# Minibinder mutations against KduD

The target is 2-deoxy-D-gluconate 3-dehydrogenase (KduD).

Target sequence: MLWLEDEWKCWKKFGRIDILVNCAGINIPKPAEEYPLEDWNKVMDANVTGVFLVCREVGKVMIKQNGGKIINVSSVRSSYGMPKNYIAYCSSKAAVNMITKQLACEWAKYNILVNAIAPTVIATPLTAHIMKDPELSKTMKSRILLGRWGYPDDLIGAVVFFASDASNFVTGQILYIDGGVTSWA

Starting binder: LDENTKRIVINFGSDDDDDFEDSFLEEFVEKVRKALAKYPKENAKEPIEVEFIILYADGSIEIIRVS

Predicted complex (target, then binder):
Amino acid sequence: MLWLEDEWKCWKKFGRIDILVNCAGINIPKPAEEYPLEDWNKVMDANVTGVFLVCREVGKVMIKQNGGKIINVSSVRSSYGMPKNYIAYCSSKAAVNMITKQLACEWAKYNILVNAIAPTVIATPLTAHIMKDPELSKTMKSRILLGRWGYPDDLIGAVVFFASDASNFVTGQILYIDGGVTSWA
Amino acid sequence: LDENTKRIVINFGSDDDDDFEDSFLEEFVEKVRKALAKYPKENAKEPIEVEFIILYADGSIEIIRVS
């Protein structure tokens, strides 16, 4: 995005950045066989390009300071499909995982640690439509071994772990915060 | 910016409505600050201060300083 490049050039005047949390994400559900290219590009621009560009600019600051920690927000959809019309979303979150791994490889020499959290459904207004649909809610909740939705509180511990000195030997990792969804078939 | 301050950038680079994101953002920021304050560096005498830099989808930036 053009505004992102111009605004990020001014970021260098802030000096030090210790932690980056990338929360970008949209979903445009449509059947794969009818998926318009423009909607595909919108999802990829927001979820992949936007995440990478912010990582790139913050990373320039962290490289100069020889340290920093990046936490990307991925999803269980990065690694596991579902019988829903999520082709662009799932693809975009898989790309976030590889951005995480590759930046960890490239930036370890600068003492920059790069990790991701991969939540299942977190109860927020963004996901409220899932909770209001009885059939969808039953299907999605049945996959969660802990038998409940996640809440923002369930993510805090992982963010603190990755943002603190408790994780100084952890990089390139994807932590699934999913109530057990990804641990069984 | 002193050594006892962590600077955290939070990227909300989506085209979502701002009213809802502001409410979630305030709750998330406060919970992260409280949690980080529980895990100071070993020899820290004071709680770690936190400065949040919030990047919105429209390119605007908000700075939130908490201690």
């Amino acid at each position: 995005m053009l505004w992102l490049e111009d605004e990020w050039k001014c970021w260098k005047k802030f000096g030090r950045i210790d932690i980056l949390v990338n929360c970008a994400g949209i979903n445009i559900p449509k059947p794969a066989e009818e998926y318009p290219l423009e909607d595909w590009n919108k999802v990829m621009d927001a979820n992949v390009t936007g995440v990478f560009l912010v990582c790139r600019e913050v990373g320039k600051v962290m490289i100069k300071q020889n340290g920093g920690k990046i936490i990307n927000v991925s999803s269980v959809r990065s690694s596991y499909g579902m019988p829903k019309n999520y082709i662009a979303y799932c693809s975009s979150k898989a790309a976030v995982n590889m951005i995480t791994k590759q930046l960890a490889c490239e930036w370890a020499k600068y003492n920059i640690l790069v990790n991701a959290i991969a939540p299942t459904v977190i109860a927020t207004p963004l996901t409220a439509h899932i909770m209001k649909d009885p059939e969808l809610s039953k299907t999605m909740k049945s996959r969660i071994l802990l038998g409940r939705w996640g809440y923002p509180d369930d993510l805090i511990g992982a963010v603190v772990f990755f943002a603190s000195d408790a994780s100084n030997f952890v990089t390139g990792q994807i932590l699934y915060i999913d109530g057990g969804v990804t641990s069984w078939a | 910016l002193d050594e006892n301050t962590k600077r955290i950038v939070i990227n909300f680079g989506s085209d979502d409505d701002d009213d809802f994101e502001d409410s979630f953002l305030e709750e998330f920021v406060e919970k992260v600050r409280k949690a980080l304050a529980k895990y100071p560096k070993e020899n820290a005498k004071e709680p770690i201060e936190v400065e949040f830099i919030i990047l919105y989808a429209d390119g605007s930036i908000e700075i939130i300083r908490v201690s």

All structures and changes in binding described here are computed predictions, with no measurement to confirm them.

## 1. S14N and S23F

With S14N and S23F, the binder is predicted to bind more tightly than the starting design and becomes the reference. In helix 1, S23 has no lasting partner, whereas F23 rests against target P152, which binder F24 gives up. Loop position 14 only grazes the target around G25, before and after. The new nonpolar contact may explain the gain, but neither mutation is tested alone.

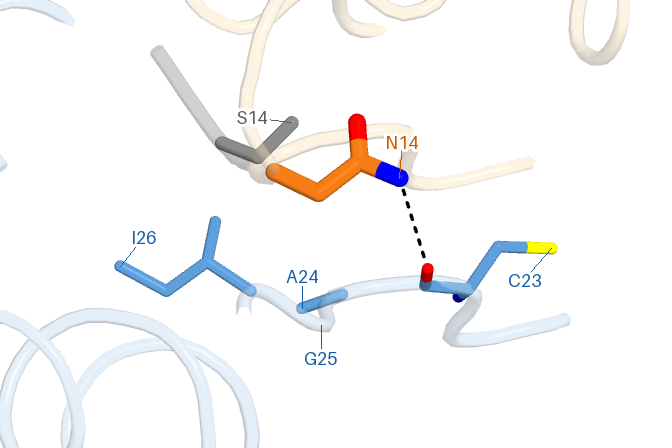
S14N, with the old side chain in gray, the new one in orange, and target C23, A24, G25 and I26 in blue. Throughout, dashed lines are the polar contacts of just the one model drawn; the text goes by what most predictions agree on, which may be fewer bonds.

## 2. R7Q and L55I

The pair R7Q and L55I ranks worse than the reference and is dropped. In strand 1, R7 lies against target F14 and I17 and hydrogen-bonds to the backbone of target F14 and R16. The shorter glutamine keeps only the bonds made by its own backbone. In strand 2, position 55 holds target W11 while trading W3 for W8. Losing arginine's reach is a plausible cause, though L55I may contribute.

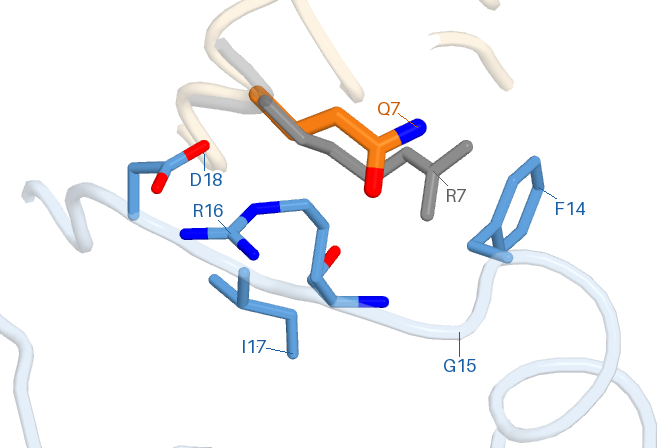
R7Q beside target F14, G15, R16, I17 and D18.

## 3. D18K and Y39H

Together, D18K and Y39H are predicted to be advantageous, and both carry forward. Neither loop position 18 nor helix position 39 of the binder engages the target consistently, with the old side chain or the new, so the contacts do not explain the gain.

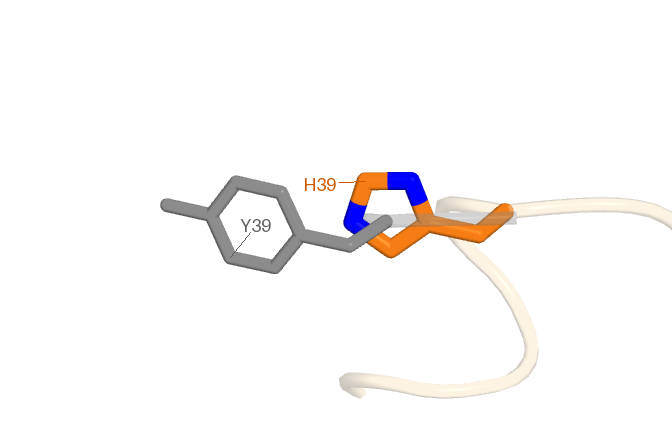
Y39H, with the old binder overlaid on the new pose and no target residue near enough to draw.

## 4. D17N and P40F

The candidate carrying D17N and P40F ranks far better and takes over as the reference. Loop residue D17 hydrogen-bonds to target T124 and touches L126; N17 does neither. In helix 1, F40 reaches target I19, where proline had no partner. The binder also settles differently, bringing its F28 against target L155. Added hydrophobic contact may outweigh the lost loop contacts, but the two mutations' effects cannot be separated.

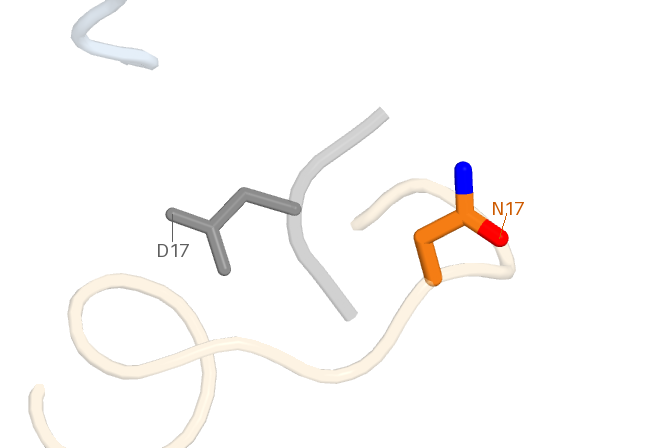
D17N, with the old binder superimposed on the new pose and no target residue within drawing range.

## 5. F20L and E27T

F20L and E27T, both in helix 1, are predicted to be tolerated, with no clear gain, so the reference stands. Position 20 moves from target T127 to P125 and L126, while T27 touches target P152 as the glutamate did. Neither the ring nor the charge appears essential here.

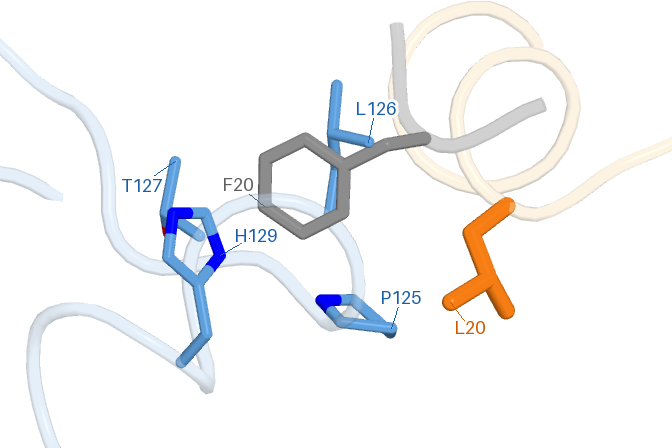
F20L near target P125, L126, T127 and H129.

## 6. I8F and L55D

Combining I8F with L55D is predicted to be severely damaging, and neither is kept. Position 8 in strand 1 touches target I19 with either side chain, although binder F40 loses its contact there. L55 lies against target W11 and V54, while D55 retains only W11. A carboxylate is costly to strip of water beside such nonpolar residues, and the bulkier F8 may also displace binder F40.

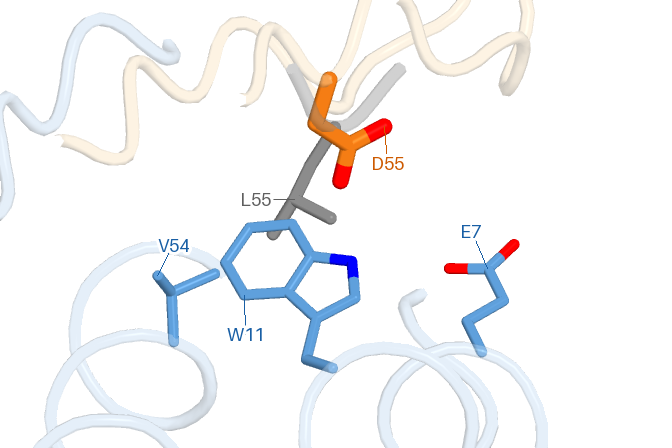
L55D with target E7, W11 and V54.

## 7. I10T and E27W

I10T with E27W makes the design much less likely to bind, by the model, and the reference is unchanged. Strand position 10 only skims target V21 and C23 in either form. W27 keeps the contact with target P152 and adds I122 and T124, but binder R7 and K31 no longer nestle against target I17 and D153, respectively. The large indole may disturb the fit, or the polar threonine may suit its nonpolar surroundings poorly.

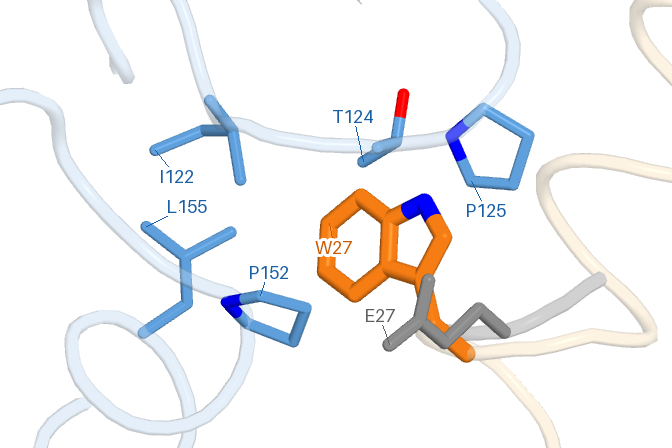
E27W among target I122, T124, P125, P152 and L155.

## 8. N11L, D19S, F23Y and F28L

A candidate with N11L, D19S, F23Y and F28L is predicted to bind more tightly, and all four enter the reference. In strand 1, L11 gives up asparagine's hydrogen bonds to target N22 and A24, stays paired with V21 and C23, and adds V51 to its contacts with N22 and V54. Nearby, binder G13 gains backbone bonds to target C23 and G25.

Y23 meets target L126 and T127, where F23 had by now no stable partner. L28 keeps target C23, V73 and L155 but loses I117, I156 and V159, and binder loop position 19 stays free. Leucine's fit against the valines and the longer strand pairing may both help, though no mutation is isolated.

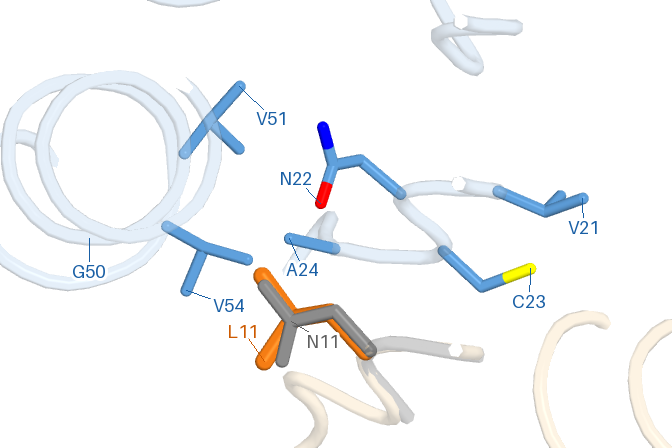
N11L with target V21 through A24, G50, V51 and V54.

## 9. N17E and F20D

N17E plus F20D ranks about level with the reference and is not adopted. Binder position 17 remains out of contact. F20 lies against target T127 and M131, whereas D20 touches L126, and binder E21 switches its hydrogen bond from target N27 to Y89. This edge of the site seems to accept a charge in place of a ring.

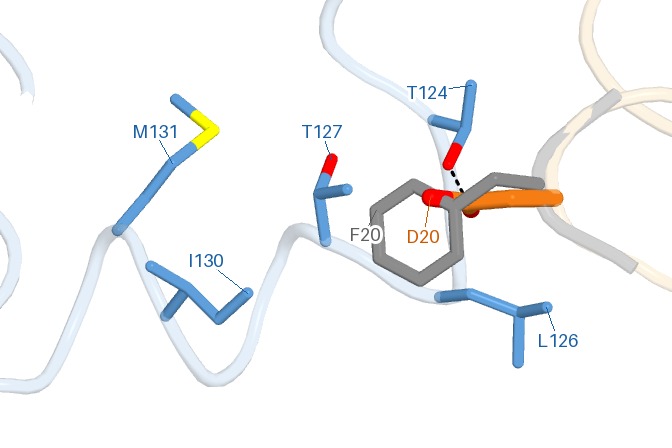
F20D near target T124, L126, T127, I130 and M131.

## 10. F20D and V32T

Pairing F20D with V32T leaves predicted binding essentially unchanged, so the reference stays. D20 keeps target T127 and loses M131. In helix 1, T32 retains valine's contact with target V21 but not V159. Threonine has nearly the shape of valine, which may be why it is tolerated.

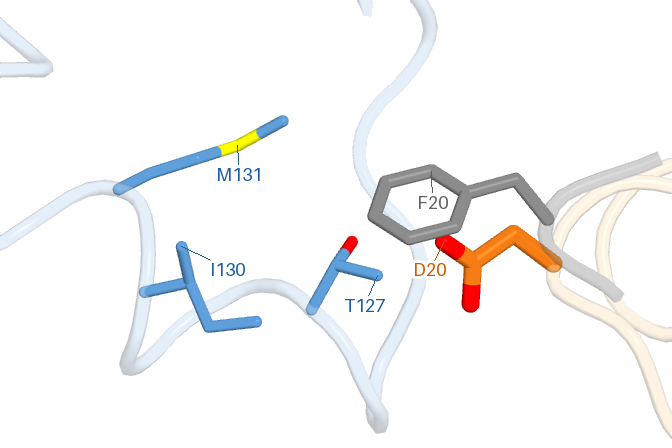
F20D beside target T127, I130 and M131.

## 11. E21D, L25G, A37G and H39Y

The helix 1 mutations E21D, L25G, A37G and H39Y rank far worse as a set and are discarded. L25 covers target C23, A24 and G25, while glycine merely brushes L126. The binder repositions, and its residue 21 leaves target N27 for G25 and a salt bridge with K93. Binder G13 loses its backbone pairing.

Position 37 stays out of contact, and position 39 keeps target V160 and S164. Likely costs are the missing leucine and the two glycines, which tend to destabilize a helix.

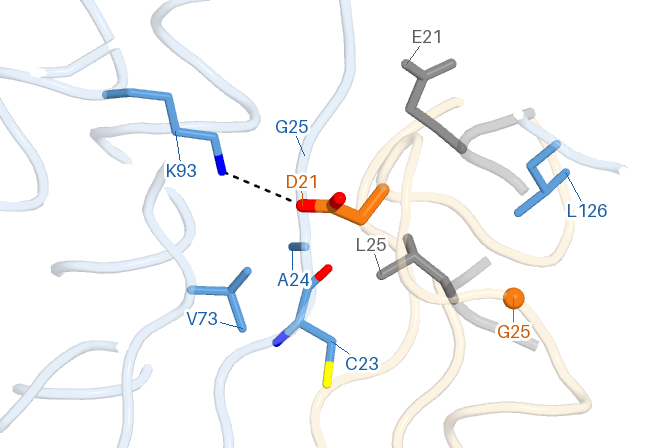
E21D and L25G, with the old binder overlaid on the new pose, near target C23, A24, G25, V73, K93 and L126.

## 12. V9W and L11M

With V9W and L11M in strand 1, the design is predicted to bind more weakly and is set aside. W9 adds target F14 to valine's partners W11, I17 and L20, and M11 adds target W3 and A24 to leucine's. However, binder R7 loses its contact with target I17, and binder G13 its bond to target C23. The larger side chains may keep the strand from seating as closely.

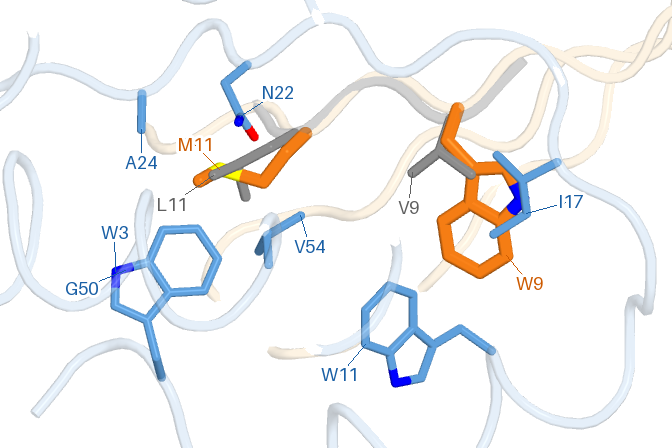
V9W and L11M with target W3, W11, I17, N22, A24, G50 and V54.

## 13. L36Y and G59M

L36Y and G59M together are predicted to be highly damaging, and the reference is retained. In helix 1, L36 sits against target V159 and V160, but Y36 finds no lasting contact. In strand 3, M59 leans on target W3 and E7, which glycine hardly reached. The binder moves, and its L11 loses target N22 and V51. Added bulk at either site could force this rearrangement.

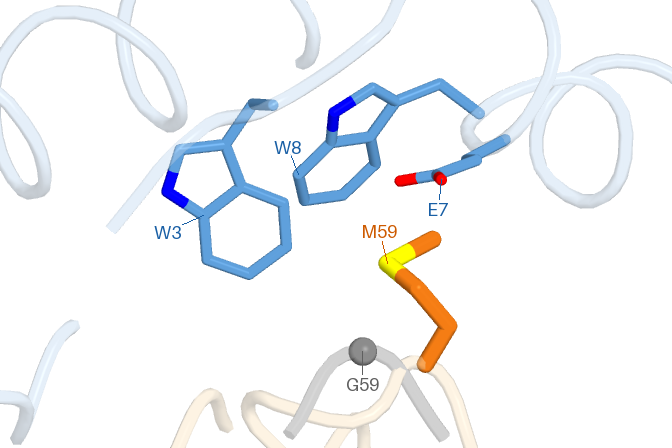
G59M beside target W3, E7 and W8.

## 14. Y23K and K31Y

The model finds the candidate with Y23K and K31Y less likely to bind, so neither helix mutation carries forward. K31 touches target P152, D153 and I156 and forms a salt bridge with D153; Y31 keeps only P152. K23 holds target L126 but loses T127. The lost charge pairing is a reasonable explanation, though position 23 may share the cost.

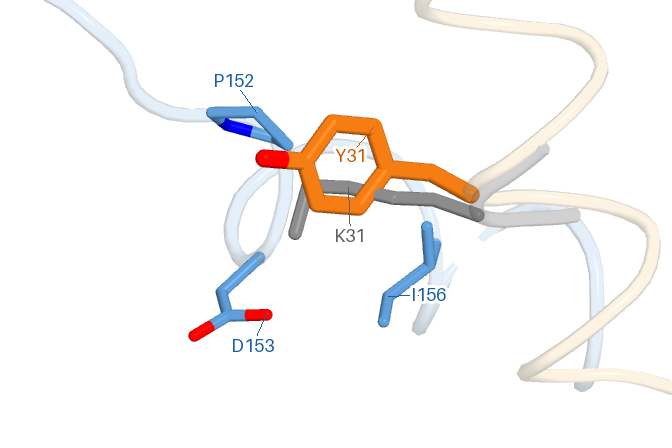
K31Y with target P152, D153 and I156.

## 15. K6V, F12L, F20D and D22Y

The combination of K6V, F12L, F20D and D22Y ranks better and becomes the reference. In strand 1, position 6 still touches target D18, and position 12 still only grazes target C23. D20 keeps target T127 and exchanges M131 for L126, while helix position 22 remains unengaged. Binder I10 gains target V21, but a few contacts elsewhere disappear. F20D appeared in two neutral candidates, which hints that the other mutations matter, but the contacts offer no clear reason.

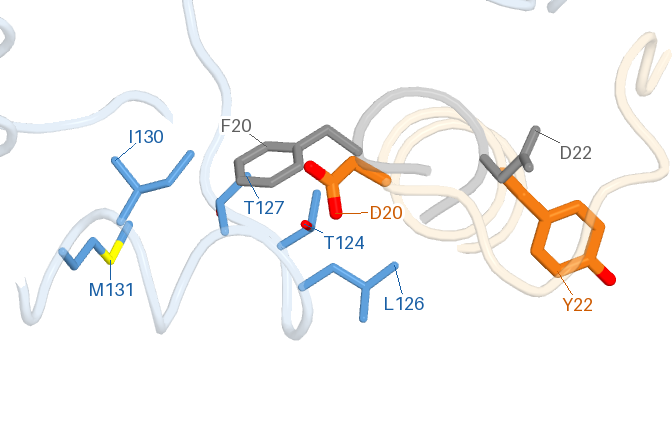
F20D and D22Y with target T124, L126, T127, I130 and M131.

## The best design and what the target favors

Candidate 15 is the best overall and ranks far better than the start, with a confidently predicted interface. It carries K6V, N11L, F12L, S14N, D17N, D18K, D19S, F20D, D22Y, S23Y, F28L, Y39H and P40F.

Final binder: LDENTVRIVILLGNDDNKSDEYYFLEELVEKVRKALAKHFKENAKEPIEVEFIILYADGSIEIIRVS

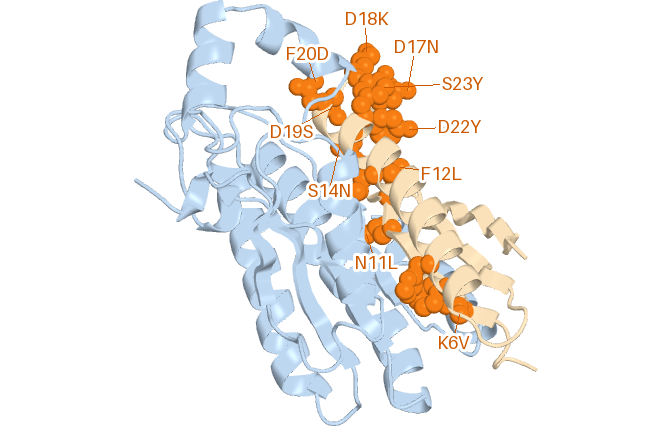
The final complex, with the target in pale blue, the binder in pale orange and side chains that differ from the start as orange spheres.

The predictions favor a binder whose first strand pairs with the target backbone from D18 to G25, through binder positions 7, 9, 11 and 13. Arginine suits position 7, where it reaches the backbone of target F14 and R16. Moderately sized nonpolar residues suit the rest of this face: I8, V9, I10 and L11, with binder I53, L55 and I63 covering target W11, F14 and V54.

Along helix 1, the favored design has leucines at 25, 28 and 36, phenylalanine at 40 against target I19, and lysine at 31 opposite target D153. Binder position 20 is permissive, accepting phenylalanine, leucine or aspartate.

Because the mutations come in groups, the warnings are inferences. The predictions argue against a negative charge at binder position 55, glycines in helix 1, loss of R7 or K31, and bulky replacements at 8, 9, 27, 36 or 59, even where the larger side chain touches more of the target.